# Reading a minibinder's interface with HspQ

A tryptophan on one strand of heat shock protein HspQ is the bulkiest residue in a site that also offers several tyrosines and a pair of aspartates. Our target is this protein, or possibly one domain of it, from Nitrobacteraceae. A 79-residue minibinder meets it mainly through two helices.

Target sequence: MSKTSFAKFGIGQVIRHRVYEFRGVVFDVDPEFADCSGTHDAILVELRSRRDQPFYYLFAENDQNPYIAYVSEQNLMPDPTDEPVSHPQLDHLFARDENGGYRWRNVMIN

Starting binder: QRSEEEAFRELQEIAAKALLQKAQRLARRYRESGDPAERRRLILLIELFLFNVDNYGIELSEEEREAFREVRRIAYRRR

Predicted complex (target, then binder):
Amino acid sequence: MSKTSFAKFGIGQVIRHRVYEFRGVVFDVDPEFADCSGTHDAILVELRSRRDQPFYYLFAENDQNPYIAYVSEQNLMPDPTDEPVSHPQLDHLFARDENGGYRWRNVMIN
Amino acid sequence: QRSEEEAFRELQEIAAKALLQKAQRLARRYRESGDPAERRRLILLIELFLFNVDNYGIELSEEEREAFREVRRIAYRRR
């Protein structure tokens, strides 16, 4: 029986990291950790992340350099602010909706 | 705890490797389907992978480099 649970967060949702407190926008989800070769075990142990939970790909903002993050569901929470996320890839690929989230621009969907 | 800079670098390395694995899975699907929407998404994953690798100087293993070359070959194939 698969241990994969339903993902709590969806594409375009603005979220915040519980430990490092950065914000990001979800653009993809894995049902469990992507273990492709020699993943850094130290950070997973430090963050106490289980592999059998959803992991999210984020357009993550940073004052110095915007980046892509890959974060376990247990380390994420909804962002309570109503502020846009600043990321160059986000502005190109997503449009902000009226609820403060994001959705793929039509060119990406079809 | 480790420094904030070290933690961010490790997060970028993990993200790059996860992007590569997802691109490999999507490349396999696109190879069989020929679906233009899957190709567009595959090209996006390739671009995001390179964005992380280039911005943070991520060193790839030989195996990872080979996997990425194959992903690109599939994405830009001609009929």

Every structure here is computed, and every change in binding is a model's prediction rather than a measurement. Each step makes substitutions in the running best binder, initially the starting design.

## The first helix and outlying positions

Q: Does Ala18 to Met improve predicted recognition of the target?

A: No, recognition worsens. On the first helix, Ala18 packs against the target's Tyr57 and Tyr70, and its backbone hydrogen-bonds to Tyr57. Methionine keeps the packing and reaches the target's Asp35, but the hydrogen bond goes, as does the salt bridge from binder Arg25 to target Asp30. The longer side chain may hold the helix slightly away.

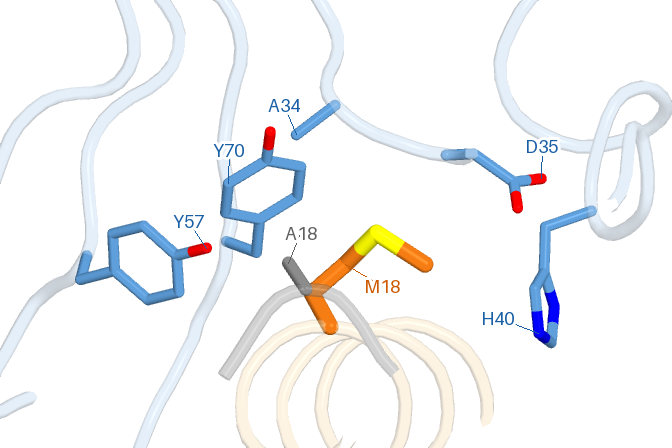
Ala18 to Met near target Asp35, Tyr57 and Tyr70, with the old side chain gray, the new one orange and target residues blue. The close-ups each come from a single predicted structure, whose polar contacts are dashed; only those that persist from model to model count as bonds in the text.

Q: In the model, does Gln1 to Lys tighten or loosen the complex?

A: Neither; the complex is about the same. Neither residue makes lasting contact from this terminal loop, so the added charge probably finds no partner.

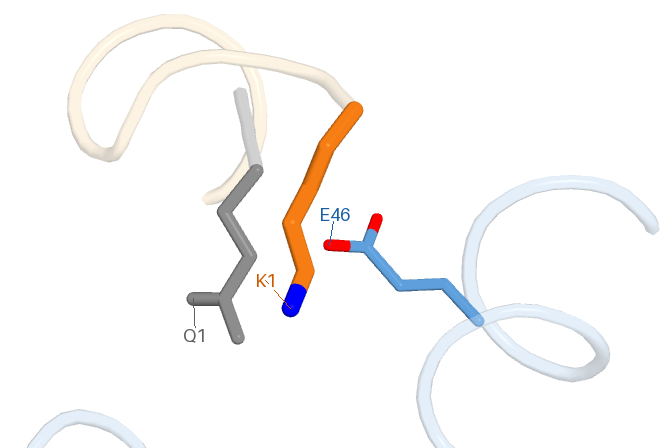
Gln1 to Lys, with target Glu46.

Q: Following Glu64 to Thr, how does predicted binding compare with the running best?

A: It is comparable. This position on the third helix stays clear of the target with either side chain.

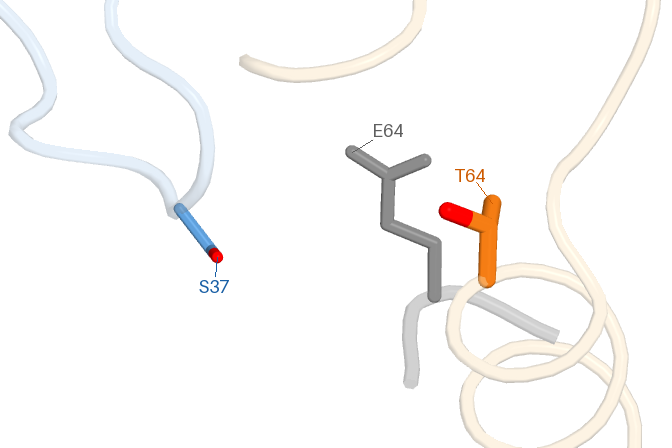
Glu64 to Thr, with target Ser37.

Q: Where does the Ile14 to Gly variant land in predicted binding, relative to the running best?

A: Below it. Ile14, on the first helix, rests against the target's His40 and Tyr70, whereas glycine only grazes Asp41 and Ile43. Removing the side chain probably costs both nonpolar packing and helix stability.

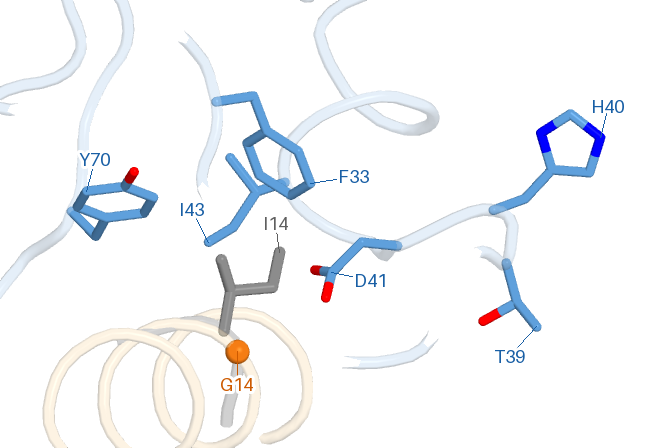
Ile14 to Gly, with target His40, Asp41, Ile43 and Tyr70.

## The second helix and the target's strands

Q: Does Arg41 to Tyr improve predicted recognition?

A: Yes, and this becomes the running best. Arg41, on the second helix, forms a salt bridge with the target's Asp28. Tyrosine hydrogen-bonds to the same aspartate and also packs against the target's Trp104. It likely suits this spot because its hydroxyl serves the acid while its ring covers a nonpolar neighbor.

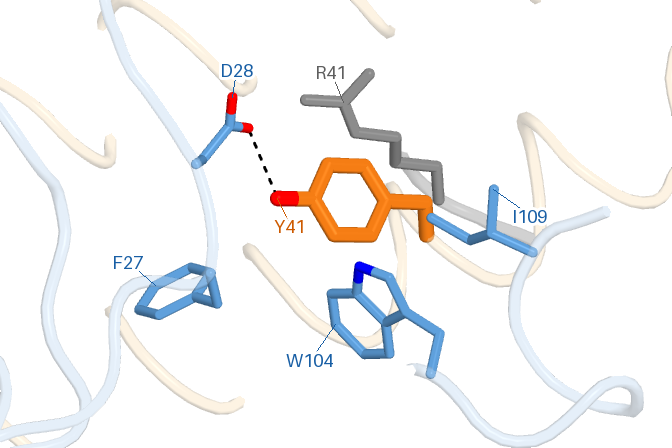
Arg41 to Tyr, with target Asp28 and Trp104.

## The nonpolar faces of the helices

Q: In the model, do Glu10 to Ser, Ile14 to Ala and Leu44 to Val together tighten or loosen the complex?

A: Neither, so the running best stays. On the first helix, Ser10 gives up the target's Ile43 and just brushes Ala42, while Ala14 keeps target His40 and trades Phe33 for Ile43. On the second, Val44 keeps target Leu93 and trades Trp104 for Met108. New contacts may offset lost ones.

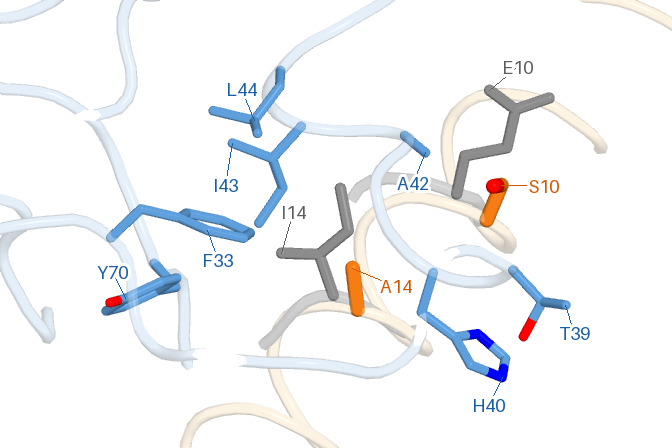
Ile14 to Ala and Glu10 to Ser, with target Phe33, His40, Ala42 and Ile43.

Q: Following Ile14 to Leu, how does predicted binding compare?

A: It is better, and Leu14 is carried forward alongside Tyr41. In the preceding design, isoleucine touches the target's Phe33 and His40. Leucine keeps Phe33 and reaches the target's Leu44, Leu47 and Tyr70. The two are the same size, but leucine branches farther from the backbone, which apparently fits this hydrophobic cluster better.

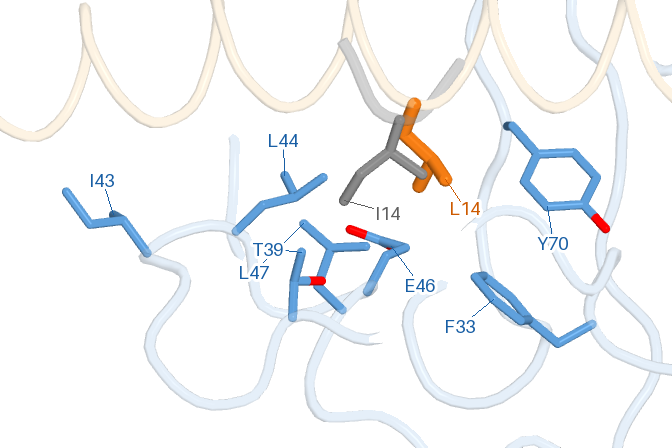
Ile14 to Leu, with target Phe33, Leu44, Leu47 and Tyr70.

Q: Where does the Phe8 to Trp variant land in the predictions?

A: On par with the running best. Both rings lie against the target's Tyr67 from the first helix, and the larger one finds no additional partner.

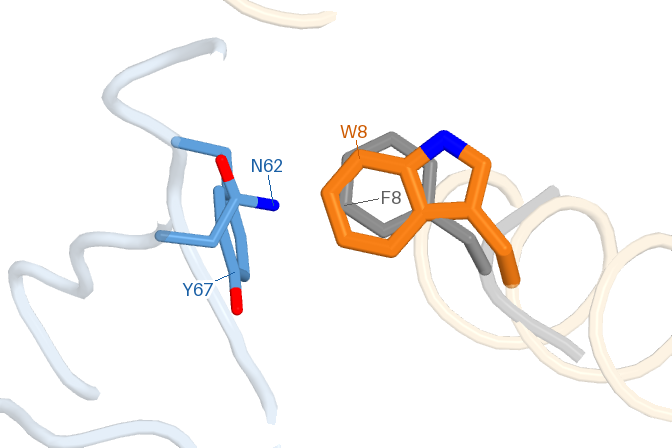
Phe8 to Trp, with target Asn62 and Tyr67.

Q: Do Leu11 to Phe, Ala15 to Trp and Asn52 to Lys improve predicted recognition?

A: No, it worsens sharply, and the model cannot place the binder with confidence. Beforehand, Leu11 contacts the target's Phe22, Leu44, Tyr67 and Ala69, Ala15 sits against Ala69, and Asn52 on the second helix hydrogen-bonds to the backbone of target Ile68. Crowding by two large rings is plausible, but no single substitution can be blamed.

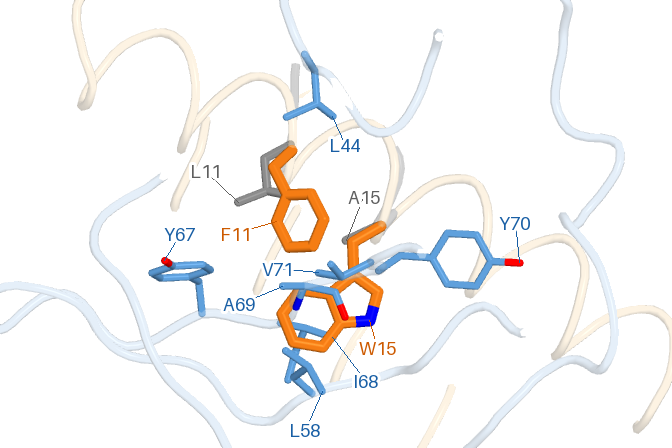
Leu11 to Phe and Ala15 to Trp, laid onto the earlier design's pose, with target Leu44, Tyr67, Ile68 and Ala69.

Q: In the model, do Leu14 to Ala, Tyr41 to Arg and Asn52 to Glu tighten or loosen the complex?

A: They loosen it greatly. Ala14 leaves leucine's hydrophobic cluster for the target's His40 and Ile43. Arg41 restores the salt bridge to target Asp28 but loses Trp104. Glu52 retains the hydrogen bond to the target's Ile68 backbone and adds packing on Tyr67. Removing two earlier gains probably matters, though the glutamate's share is unknown.

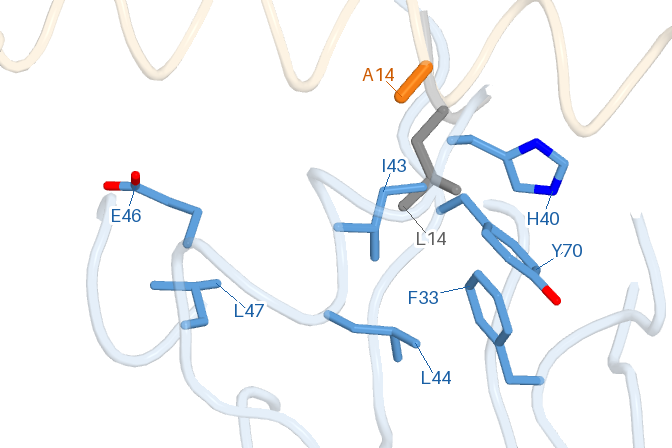
Leu14 to Ala, with target Phe33, His40, Ile43, Leu44, Leu47 and Tyr70.

Q: Following Glu10 to Tyr, Ala18 to Met and Ala37 to Phe, how does predicted binding compare?

A: It is comparable, and none is kept. Glu10 packs along the target's Ala42, Ile43 and Leu44, hydrogen-bonding to the backbone of the last two; tyrosine keeps only the Ile43 packing. Met18 again loses the hydrogen bond to target Tyr57, while adding Ala34 and Asp35. Phe37, on the second helix, gains the target's Ile109. Since Met18 alone was unfavorable, its companions or the newer background may compensate.

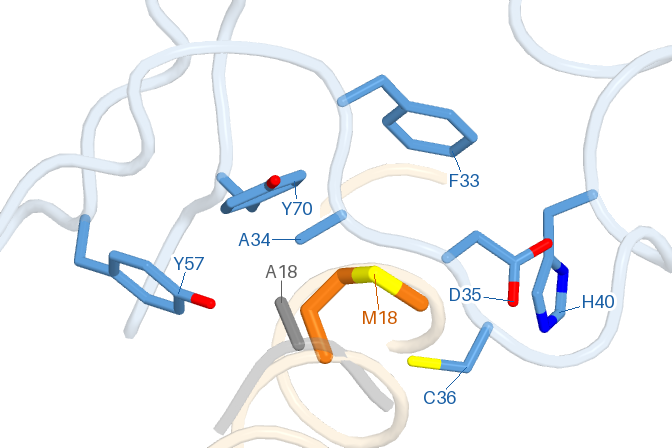
Ala18 to Met, with target Ala34, Asp35, Tyr57 and Tyr70.

Q: Where does the Leu11 to Gly variant land in the predictions?

A: On par with the running best, which stays. Leucine's packing against the target's Phe22, Leu44, Tyr67 and Ala69 shrinks to a faint contact with Ile43. Binder Leu19 gains target Phe27, but the contacts do not really explain this tolerance.

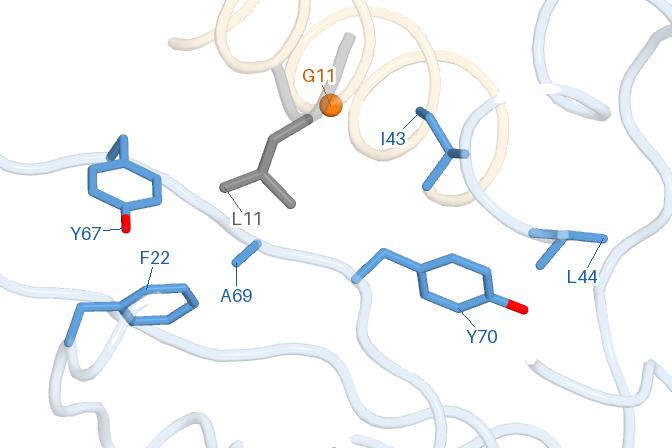
Leu11 to Gly, with target Phe22, Ile43, Leu44, Tyr67 and Ala69.

Q: Do Glu10 to Ile, Leu19 to His and Phe51 to Leu improve predicted recognition?

A: No, it worsens considerably. Ile10 keeps only the target's Ile43 and loses glutamate's hydrogen bonds. His19 sets a polar ring where leucine packed against target Tyr57 and Ile68. On the second helix, Leu51 shifts from target Pro66 to Gln89. Tyr10 lost the same bonds in a variant that held level, so positions 19 and 51 are likelier suspects, though neither is tested alone.

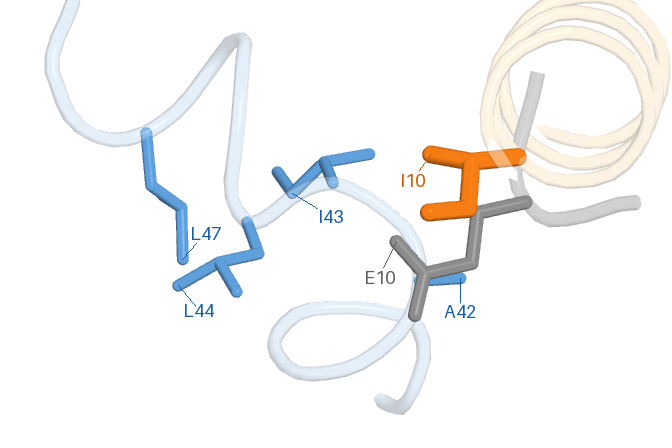
Glu10 to Ile, with target Ala42, Ile43 and Leu44.

Q: In the model, do Arg2 to Leu, Glu10 to Met and Leu11 to Ile tighten or loosen the complex?

A: They tighten it, and all three join the running best. Arg2, in the terminal loop, has no lasting partner by now, whereas leucine packs against the target's Ile43 and Glu46. Met10 gives up the hydrogen bonds but covers target Ala42 and Ile43. Ile11 keeps target Phe22 and Ala69, exchanging Leu44 and Tyr67 for Ile43. All three nonpolar side chains converge on Ile43, suggesting a benefit from burying it, though the credit belongs to the set.

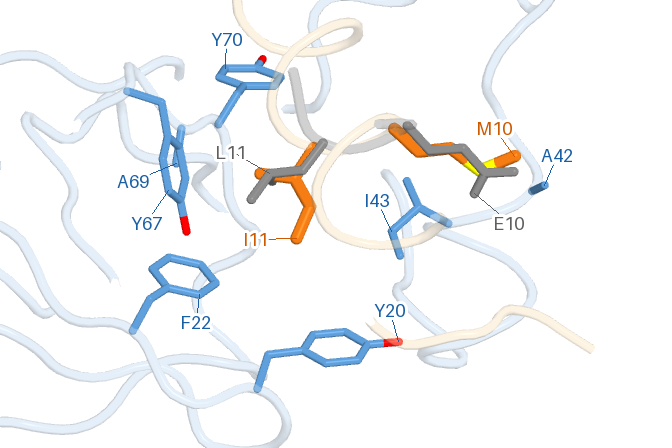
Leu11 to Ile and Glu10 to Met, with target Phe22, Ala42, Ile43 and Ala69.

## The acidic patch and the rim

Q: Following Lys22 to Leu, how does predicted binding compare?

A: It is worse. Lys22, on the first helix, forms salt bridges with the target's Asp28 and Asp30. Leucine preserves the packing against Asp28 and Tyr57 but cannot pair with either acid, which probably accounts for the drop.

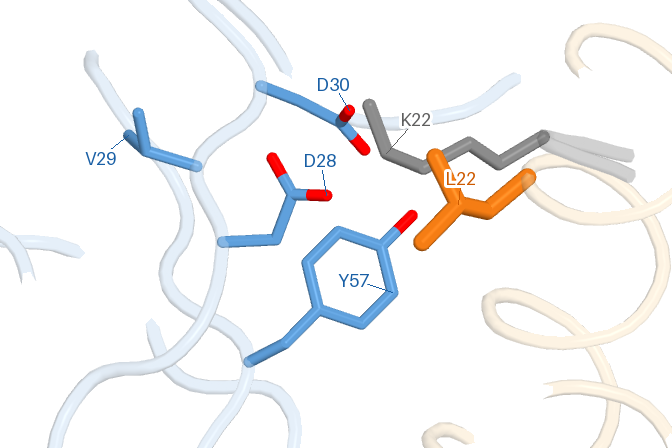
Lys22 to Leu, with target Asp28, Asp30 and Tyr57.

Q: Where does the variant with Ala15 to Val, Ala37 to Thr and Phe51 to Val land in the predictions?

A: Below the running best. Val15 keeps the target's Ile68 and Tyr70 but loses Ala69. Thr37 gains a hydrogen bond to the backbone of target Ile109. Phe51 spreads across the target's Pro66, Tyr67, His87 and Pro88, whereas valine holds none of them. That lost packing may contribute, but the effects cannot be separated.

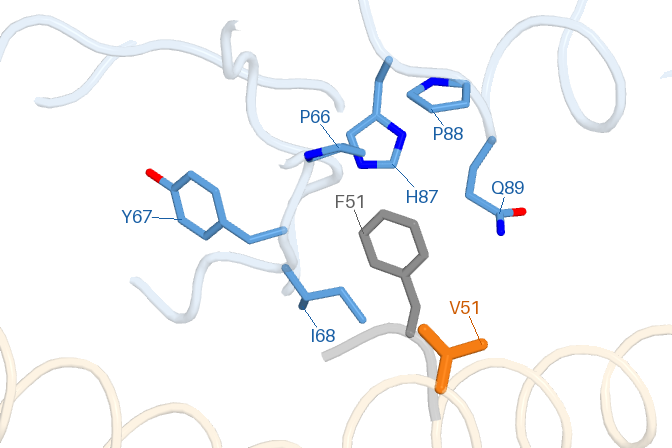
Phe51 to Val, with target Pro66, Tyr67, His87 and Pro88.

## What the target asks of a binder

The best design overall carries Leu2, Met10, Ile11, Leu14 and Tyr41. It is predicted to bind far better than the start, with a confidently modelled interface.

Final binder: QLSEEEAFRMIQELAAKALLQKAQRLARRYRESGDPAERRYLILLIELFLFNVDNYGIELSEEEREAFREVRRIAYRRR

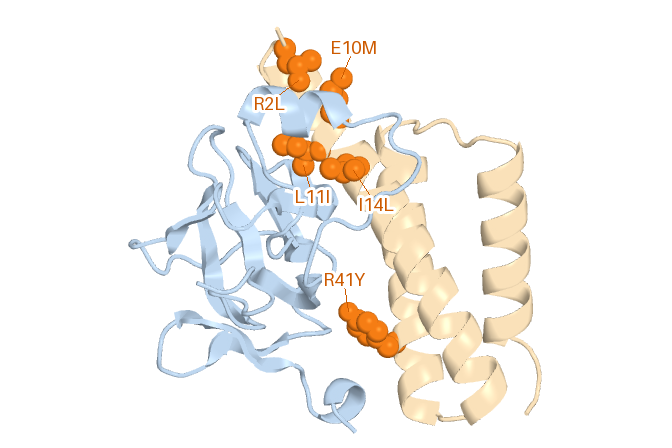
The final complex, with the target pale blue, the binder pale orange and side chains that differ from the start as orange spheres.

The predictions most clearly favor leucine at binder position 14, against the target's Phe33 and Tyr70, and tyrosine at 41, spanning target Asp28 and Trp104. They also favor lysine at 22 beside the two aspartates and, as a group, nonpolar side chains at 2, 10 and 11 around target Ile43.

Alanine at 18 preserves the backbone hydrogen bond to target Tyr57. Ala15, Leu19, Phe51 and Asn52 look worth keeping, although they are changed only in combinations. Positions 1 and 64 appear indifferent to the substitutions tried, and position 8 accepts either phenylalanine or tryptophan.

The predictions argue against glycine at 14, replacing the charge at 22 with leucine and, more tentatively, adding bulk at 15 or 18, where the first helix lies close to the target.